Client: How does a binder cover a surface where greasy side chains lie among polar and charged ones? Burying the first kind helps, but the others need partners to replace the water they lose. My target poses that problem: a protein annotated as a GPCR kinase from Tanacetum cinerariifolium, possibly just one domain of it.

The target sequence is MSTQEYIRKVIKDVGEDDNFTRTPWLNTIDYVNVNGGIVTGCFGDVEKFIKNRKLEKVVAVIKSCTLNALGDLTVTLKDLSGTISGTILYKVLTEERFANAITLGAALILHNVSIFSPKQSTHHYLNITKKNMVKVFYKDGGCA

My starting minibinder, 64 residues long, is MKIYLSNASSEEAYMILFARFEYYNMDVEVDYKTKDGTPVRIRMIKKDGKAEVYVNGNFEIELD

Modelled complex:
């Protein structure tokens, strides 16, 4: 499969509005609830959640992911309140557990994620590295 | 660190710039061409504990 074919396949498999009824999301909810927390969305009003240029907690599904020229994954994440774009650094993918789990439709719990806002844009972008990874829930069940 | 991109949006270039600056904790420069072929150089440097972004040599923004 060519790189271009892989990218088109990932885009075609972009999650639907019912991503929050699928197994990885439900397992994510259970994980958060068992650990005494509540899942809330932040992407729809991200300015209220930014602290020192970071988002303390992100709980989201991967709606799209494509490789960039440097091997990072450019992603769109969706939480309960909205969507945001970001980058998962290629170094995260050198760990087999993350490389196997981070795909379209997987769910992520992230901690203290860096967020960047170019001056001419109201858009915000996440920069996700290995230290931000709390849990990844496989598209088809299980976790990493 | 210097990075060259053919055909990129400013969004792609900024995301690459920020990711490398944050991860490697070093100055990063990205040269890219817009879709209409216009060359752009963006640079993010650490100065006095803060990050500064320059576009084609002109100061753009300071980040804490």
């Amino acid at each position: 499969m060519s790189t271009q074919e892989y990218i088109r396949k990932v885009i075609k498999d972009v999650g639907e509005d019912d991503n929050f009824t699928r197994t990885p999301w439900l397992n994510t909810i259970d994980y958060v609830n068992v650990n005494g927390g509540i899942v809330t969305g932040c992407f729809g009003d991200v300015e209220k959640f930014i602290k020192n240029r970071k988002l303390e907690k992100v709980v989201a599904v991967i709606k799209s992911c494509t490789l960039n020229a440097l091997g990072d994954l450019t992603v769109t994440l969706k939480d309960l309140s909205g969507t945001i774009s970001g980058t998962i650094l290629y170094k995260v993918l050198t760990e087999e557990r993350f490389a196997n789990a981070i795909t379209l439709g997987a769910a992520l719990i992230l901690h203290n994620v860096s967020i960047f806002s170019p001056k001419q844009s109201t858009h915000h972008y996440l920069n996700i590295t290995k230290k931000n990874m709390v849990k990844v829930f496989y598209k088809d069940g299980g976790c990493a | 660190m210097k990075i060259y991109l053919s055909n990129a949006s400013s969004e792609e270039a900024y995301m690459i710039l920020f990711a490398r600056f944050e991860y490697y904790n070093m100055d990063v420069e990205v040269d890219y061409k817009t879709k209409d072929g216009t060359p752009v150089r963006i640079r993010m440097i650490k100065k006095d504990g803060k990050a500064e972004v320059y576009v084609n040599g002109n100061f753009e923004i300071e980040l804490d």

Consultant: The binder's first helix lies across the target's strands and loops, and its fifth strand reaches target F116 and K119. All structures and binding effects here are computed predictions, not experimental findings. Each mutant is compared with the current lead, initially your starting design.

Client: What does A19V do in that helix?

Consultant: It is predicted to improve binding. Alanine only grazes target T87 and N127, whereas valine rests against both and reaches L89. Its branched side chain probably fills spare room. This mutant becomes the current lead.

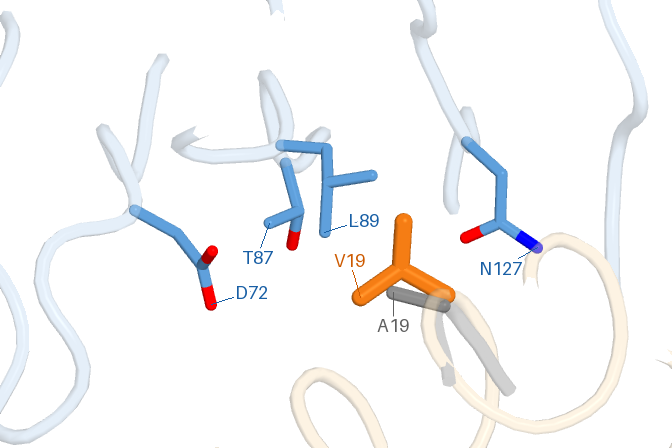
A19V beside target T87, L89 and N127, with the old side chain gray, the new one orange and target residues blue. Only one of the repeated predictions is pictured each time, with dashes for its possible hydrogen bonds; the text counts only contacts that most of the models share.

Client: And E22L, one turn along?

Consultant: That is predicted to impair binding greatly. Glutamate forms a salt bridge with target K54 and hydrogen bonds with S114 and N127. Leucine still touches the latter two but cannot bond through its side chain, so it likely covers polar groups without satisfying them. E22 stays.

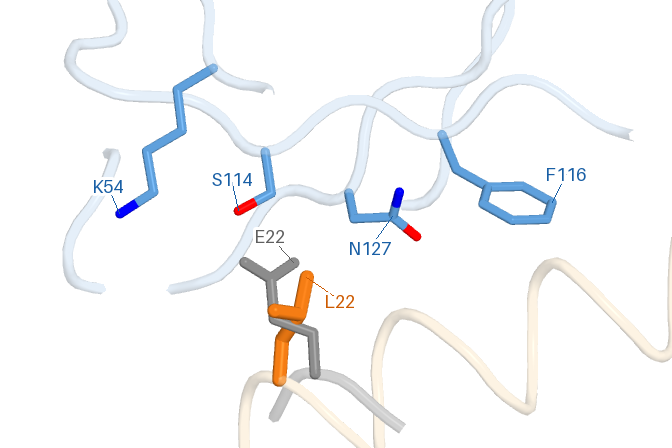
E22L with target K54, S114, F116 and N127.

Client: What about L63K with D64Y, at the binder's tail?

Consultant: Predicted binding is essentially unchanged. Lysine gives up leucine's contact with target F116 and only brushes S117. Tyrosine picks up F116 and keeps the backbone hydrogen bond to target R53. Loss and gain may cancel, and neither mutation is kept.

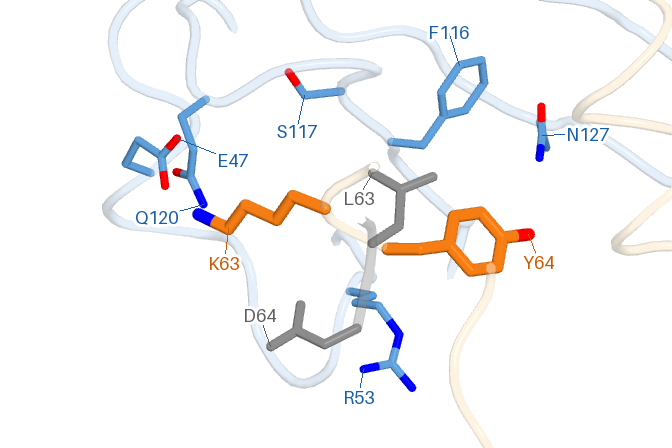
L63K and D64Y with target R53, F116, S117 and Q120.

Client: How does Y24D in the helix fare?

Consultant: A large impairment of binding is predicted. Tyrosine hydrogen-bonds to target Y90 and leans on K91. The mutant has no reliable pose, so I can only infer that aspartate is too short to replace the ring, even with a lysine nearby. Y24 remains.

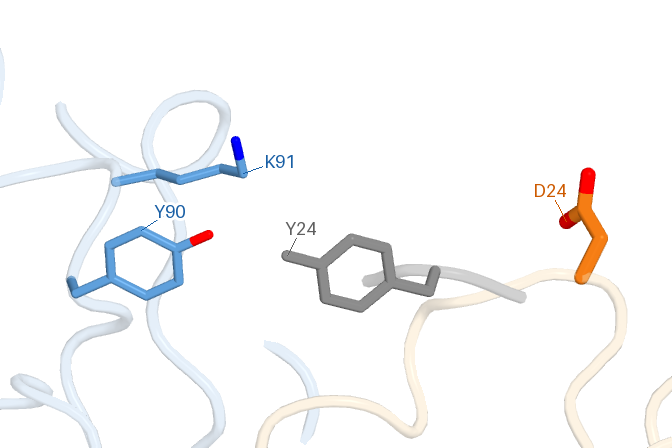
Y24D laid onto the earlier design's pose, with target Y90 and K91.

Client: What happens with L63Q?

Consultant: This mutation is predicted to improve binding. Glutamine retains leucine's contact with target F116, adds one with R53 and hydrogen-bonds to the backbone of S117. An amide on a flexible stem seems to suit this partly polar spot. The current lead now carries A19V and L63Q.

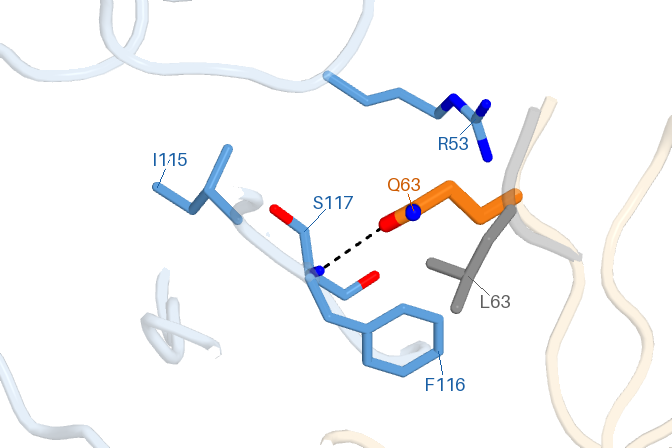
L63Q with target R53, I115, F116 and S117.

Client: Suppose Y4D, in the first strand, is combined with Q63L?

Consultant: Together they are predicted to impair binding severely. The restored leucine scarcely reaches target R53 and loses F116 and the S117 bond. Position 4 has no stable target contact with either residue, though aspartate might unsettle the binder's own sheet. Undoing L63Q plausibly explains part of the loss, and both mutations are dropped.

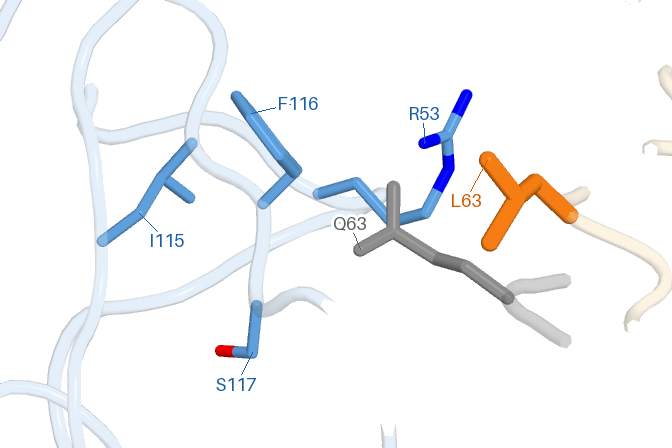
Q63L with target R53, I115, F116 and S117.

Client: What about F18H in the helix?

Consultant: Histidine is predicted to impair binding. Phenylalanine contacts target F116 and Y125. Histidine keeps F116 and gains a hydrogen bond to N127, but Y125 is lost, as is the bond from binder V19's backbone to N127. The larger, nonpolar ring seems better suited to these aromatics, so it stays.

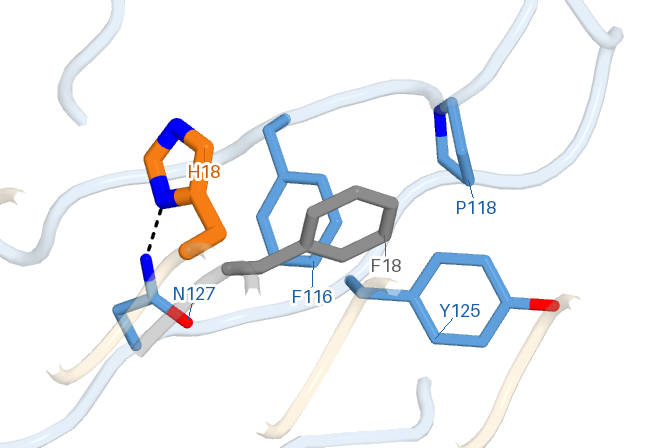
F18H with target F116, P118, Y125 and N127.

Client: And E11D, early in the helix, with D64T?

Consultant: The pair is predicted to impair binding heavily. E11 lies against target Y125 and hydrogen-bonds to it, while D64 bonds to R53 through its backbone. No dependable pose emerges for the mutant. Aspartate may fall short of Y125, but the two effects cannot be separated, and neither mutation is kept.

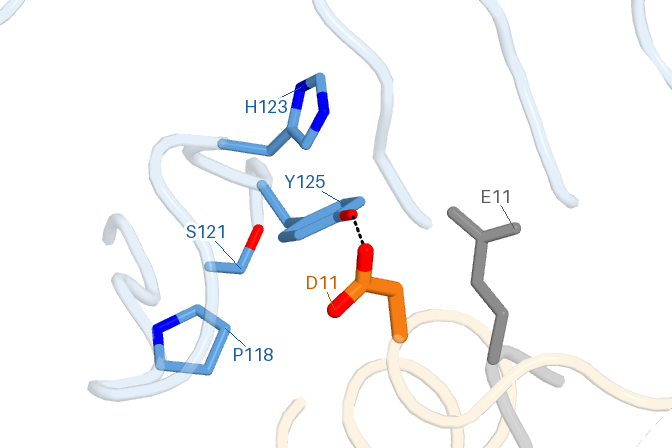
E11D with target P118, S121, H123 and Y125.

Client: What does V19H do?

Consultant: It is predicted to impair binding sharply. Valine nestles against target T87, L89 and N127, while the histidine mutant cannot be placed with confidence. A bulky polar ring probably does not fit there. Valine stays.

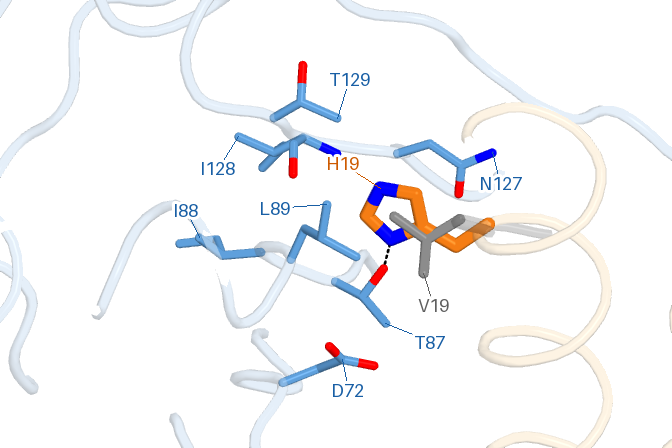
V19H with target T87, L89, N127 and T129.

Client: How about E60Q in the fifth strand?

Consultant: The prediction is that it impairs binding. Glutamate makes only glancing contact with target K119, and glutamine gains a backbone hydrogen bond to Q120. Those contacts do not explain the loss, although removing a negative charge near a lysine might. E60 is retained.

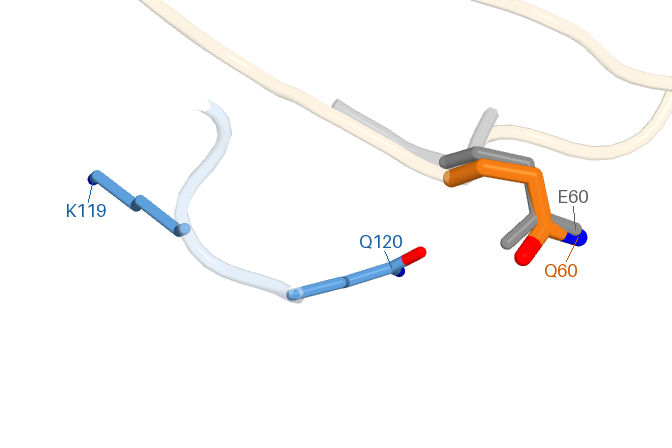
E60Q with target K119 and Q120.

Client: And V19S?

Consultant: Serine is predicted to impair binding greatly. It touches target T87 and hydrogen-bonds to N127, but loses valine's contact with L89. Taken with alanine and histidine, this suggests the position needs compact nonpolar bulk. The current lead stands.

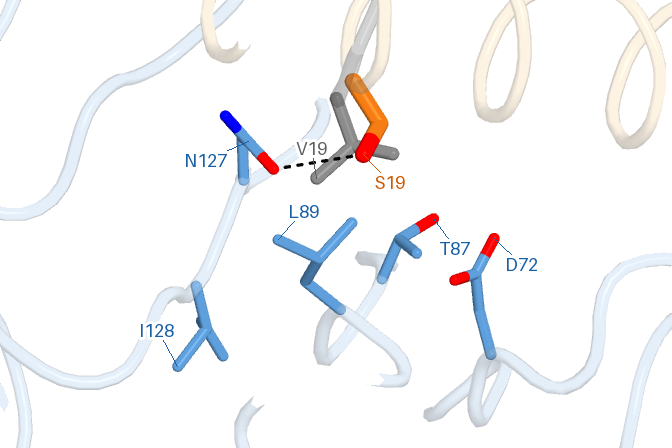
V19S with target T87, L89 and N127.

Client: What is the effect of E11Q?

Consultant: Binding is predicted to be badly impaired. Glutamate's hydrogen bond and packing with target Y125 give way to an uncertain pose. Glutamine is nearly the same size, so the charged carboxylate, a stronger hydrogen-bond acceptor, may be what matters. The mutation is discarded.

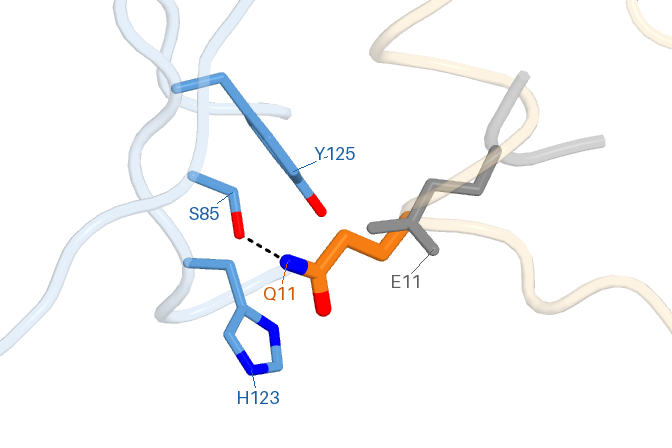
E11Q with target S85, H123 and Y125.

Client: And E11I at the same position?

Consultant: It is predicted to impair binding, though less than glutamine. Isoleucine lies against target Y125 without the hydrogen bond, and binder F18 loses touch with that ring. Nonpolar contact may partly compensate, but glutamate remains the best residue tried here.

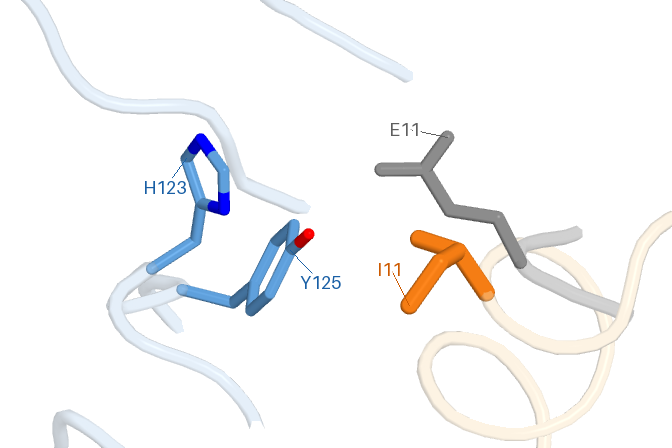
E11I with target H123 and Y125.

Client: What about Y23D in the helix together with Q63W?

Consultant: That combination is predicted to impair binding by a wide margin. Y23 spreads over target L89, K91 and T129; aspartate still touches L89 and T129 and forms a salt bridge with K91. Tryptophan keeps glutamine's contact with target R53 but loses F116 and the S117 bond. Either could be responsible, and neither is kept.

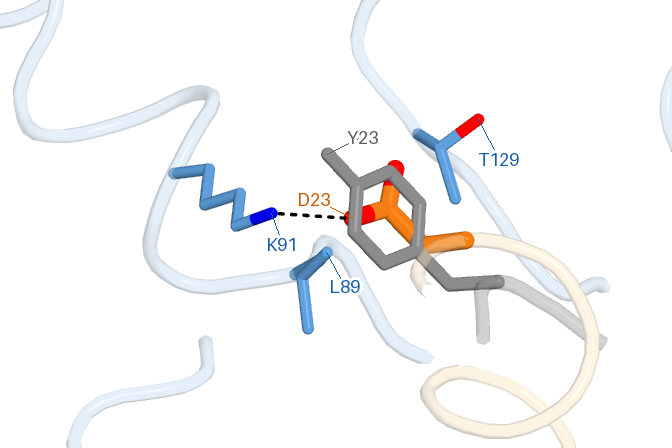
Y23D with target L89, K91 and T129.

Client: How does E22D do alongside D64N?

Consultant: These two are predicted to improve binding. In the current lead, E22 hydrogen-bonds to target S114 and rests on N127, whereas the shorter aspartate bonds to both. Asparagine preserves the backbone bond to target R53. The added bond is a plausible cause, but neither mutation is tested alone. Both join the current lead.

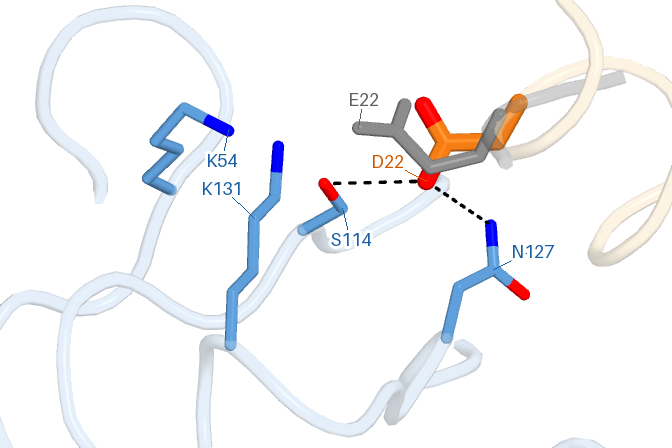
E22D with target K54, S114, N127 and K131.

Client: What does Y23D do by itself?

Consultant: Alone, it is predicted to impair binding strongly. Aspartate again pairs with target K91 and touches L89, but T129 is lost, and binder M15 and I16 shed contacts further along the helix. A salt bridge apparently cannot replace the ring's broad coverage. Y23 stays.

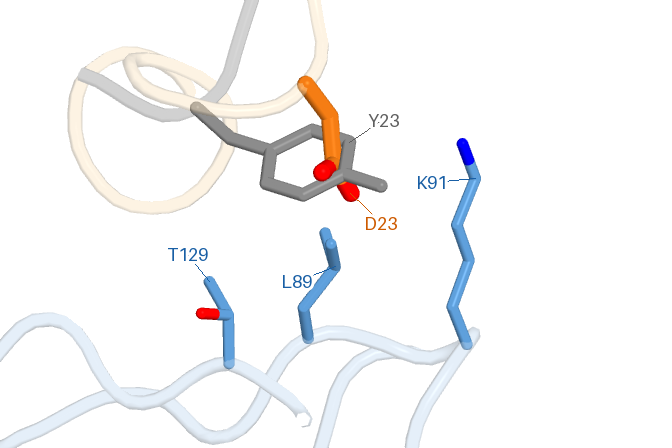
Y23D with target L89, K91 and T129.

Client: And Y14L in the helix with E52R in the fourth strand?

Consultant: The pair is predicted to improve binding. Neither position has a persistent target contact in the current lead or the mutant. Binder E11 even loses its packing against target Y125, and Y24 its bond to target Y90, so the contacts do not account for the gain. Both mutations are carried forward.

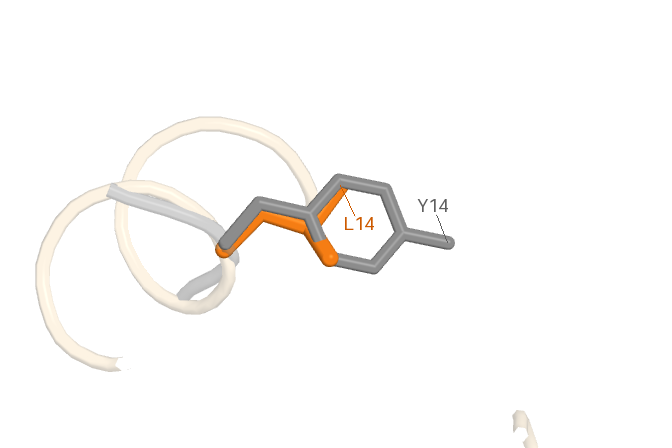
Y14L, with no target residue close enough to be drawn.

Client: Which design comes out best overall?

Consultant: That mutant, carrying Y14L, A19V, E22D, E52R, L63Q and D64N. It is predicted to bind far better than the start, and its modelled interface is confident.

Its sequence is MKIYLSNASSEEALMILFVRFDYYNMDVEVDYKTKDGTPVRIRMIKKDGKARVYVNGNFEIEQN

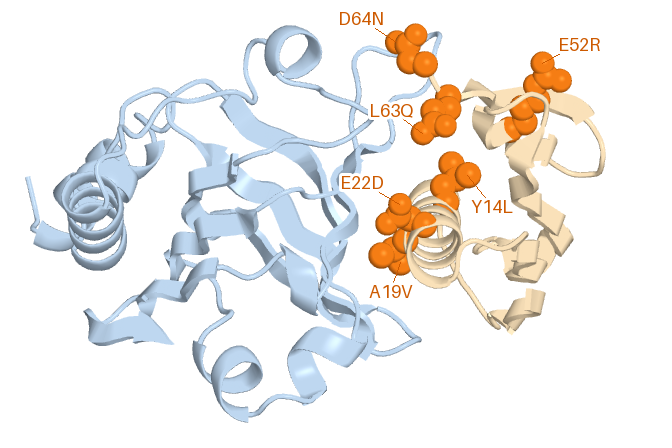
The whole final complex, with the target pale blue, the binder pale orange and side chains that differ from the start as orange spheres.

Client: So what does this target want from a binder?

Consultant: The predictions favor a helix with well-fitted nonpolar side chains: valine at 19 against target T87, L89 and N127, phenylalanine at 18 against F116 and Y125, and tyrosine at 23 across L89, K91 and T129. Tyrosine is also preferred to aspartate at 24, despite having no steady contact in the final model. Binder M15, I16 and R20 extend the interface, R20 through a salt bridge with target D72, but none is varied.

Around that core, the predictions favor particular polar groups: glutamate at 11 for target Y125, a carboxylate at 22 for S114, glutamate at 60 near K119, and glutamine at 63 beside R53 and F116. They argue against histidine or serine at 19, histidine at 18, aspartate in place of the tyrosines at 23 and 24, and the neutral replacements tried at 11, 22 and 60. On this surface, a new hydrogen bond or salt bridge seldom appears to repay the loss of good packing.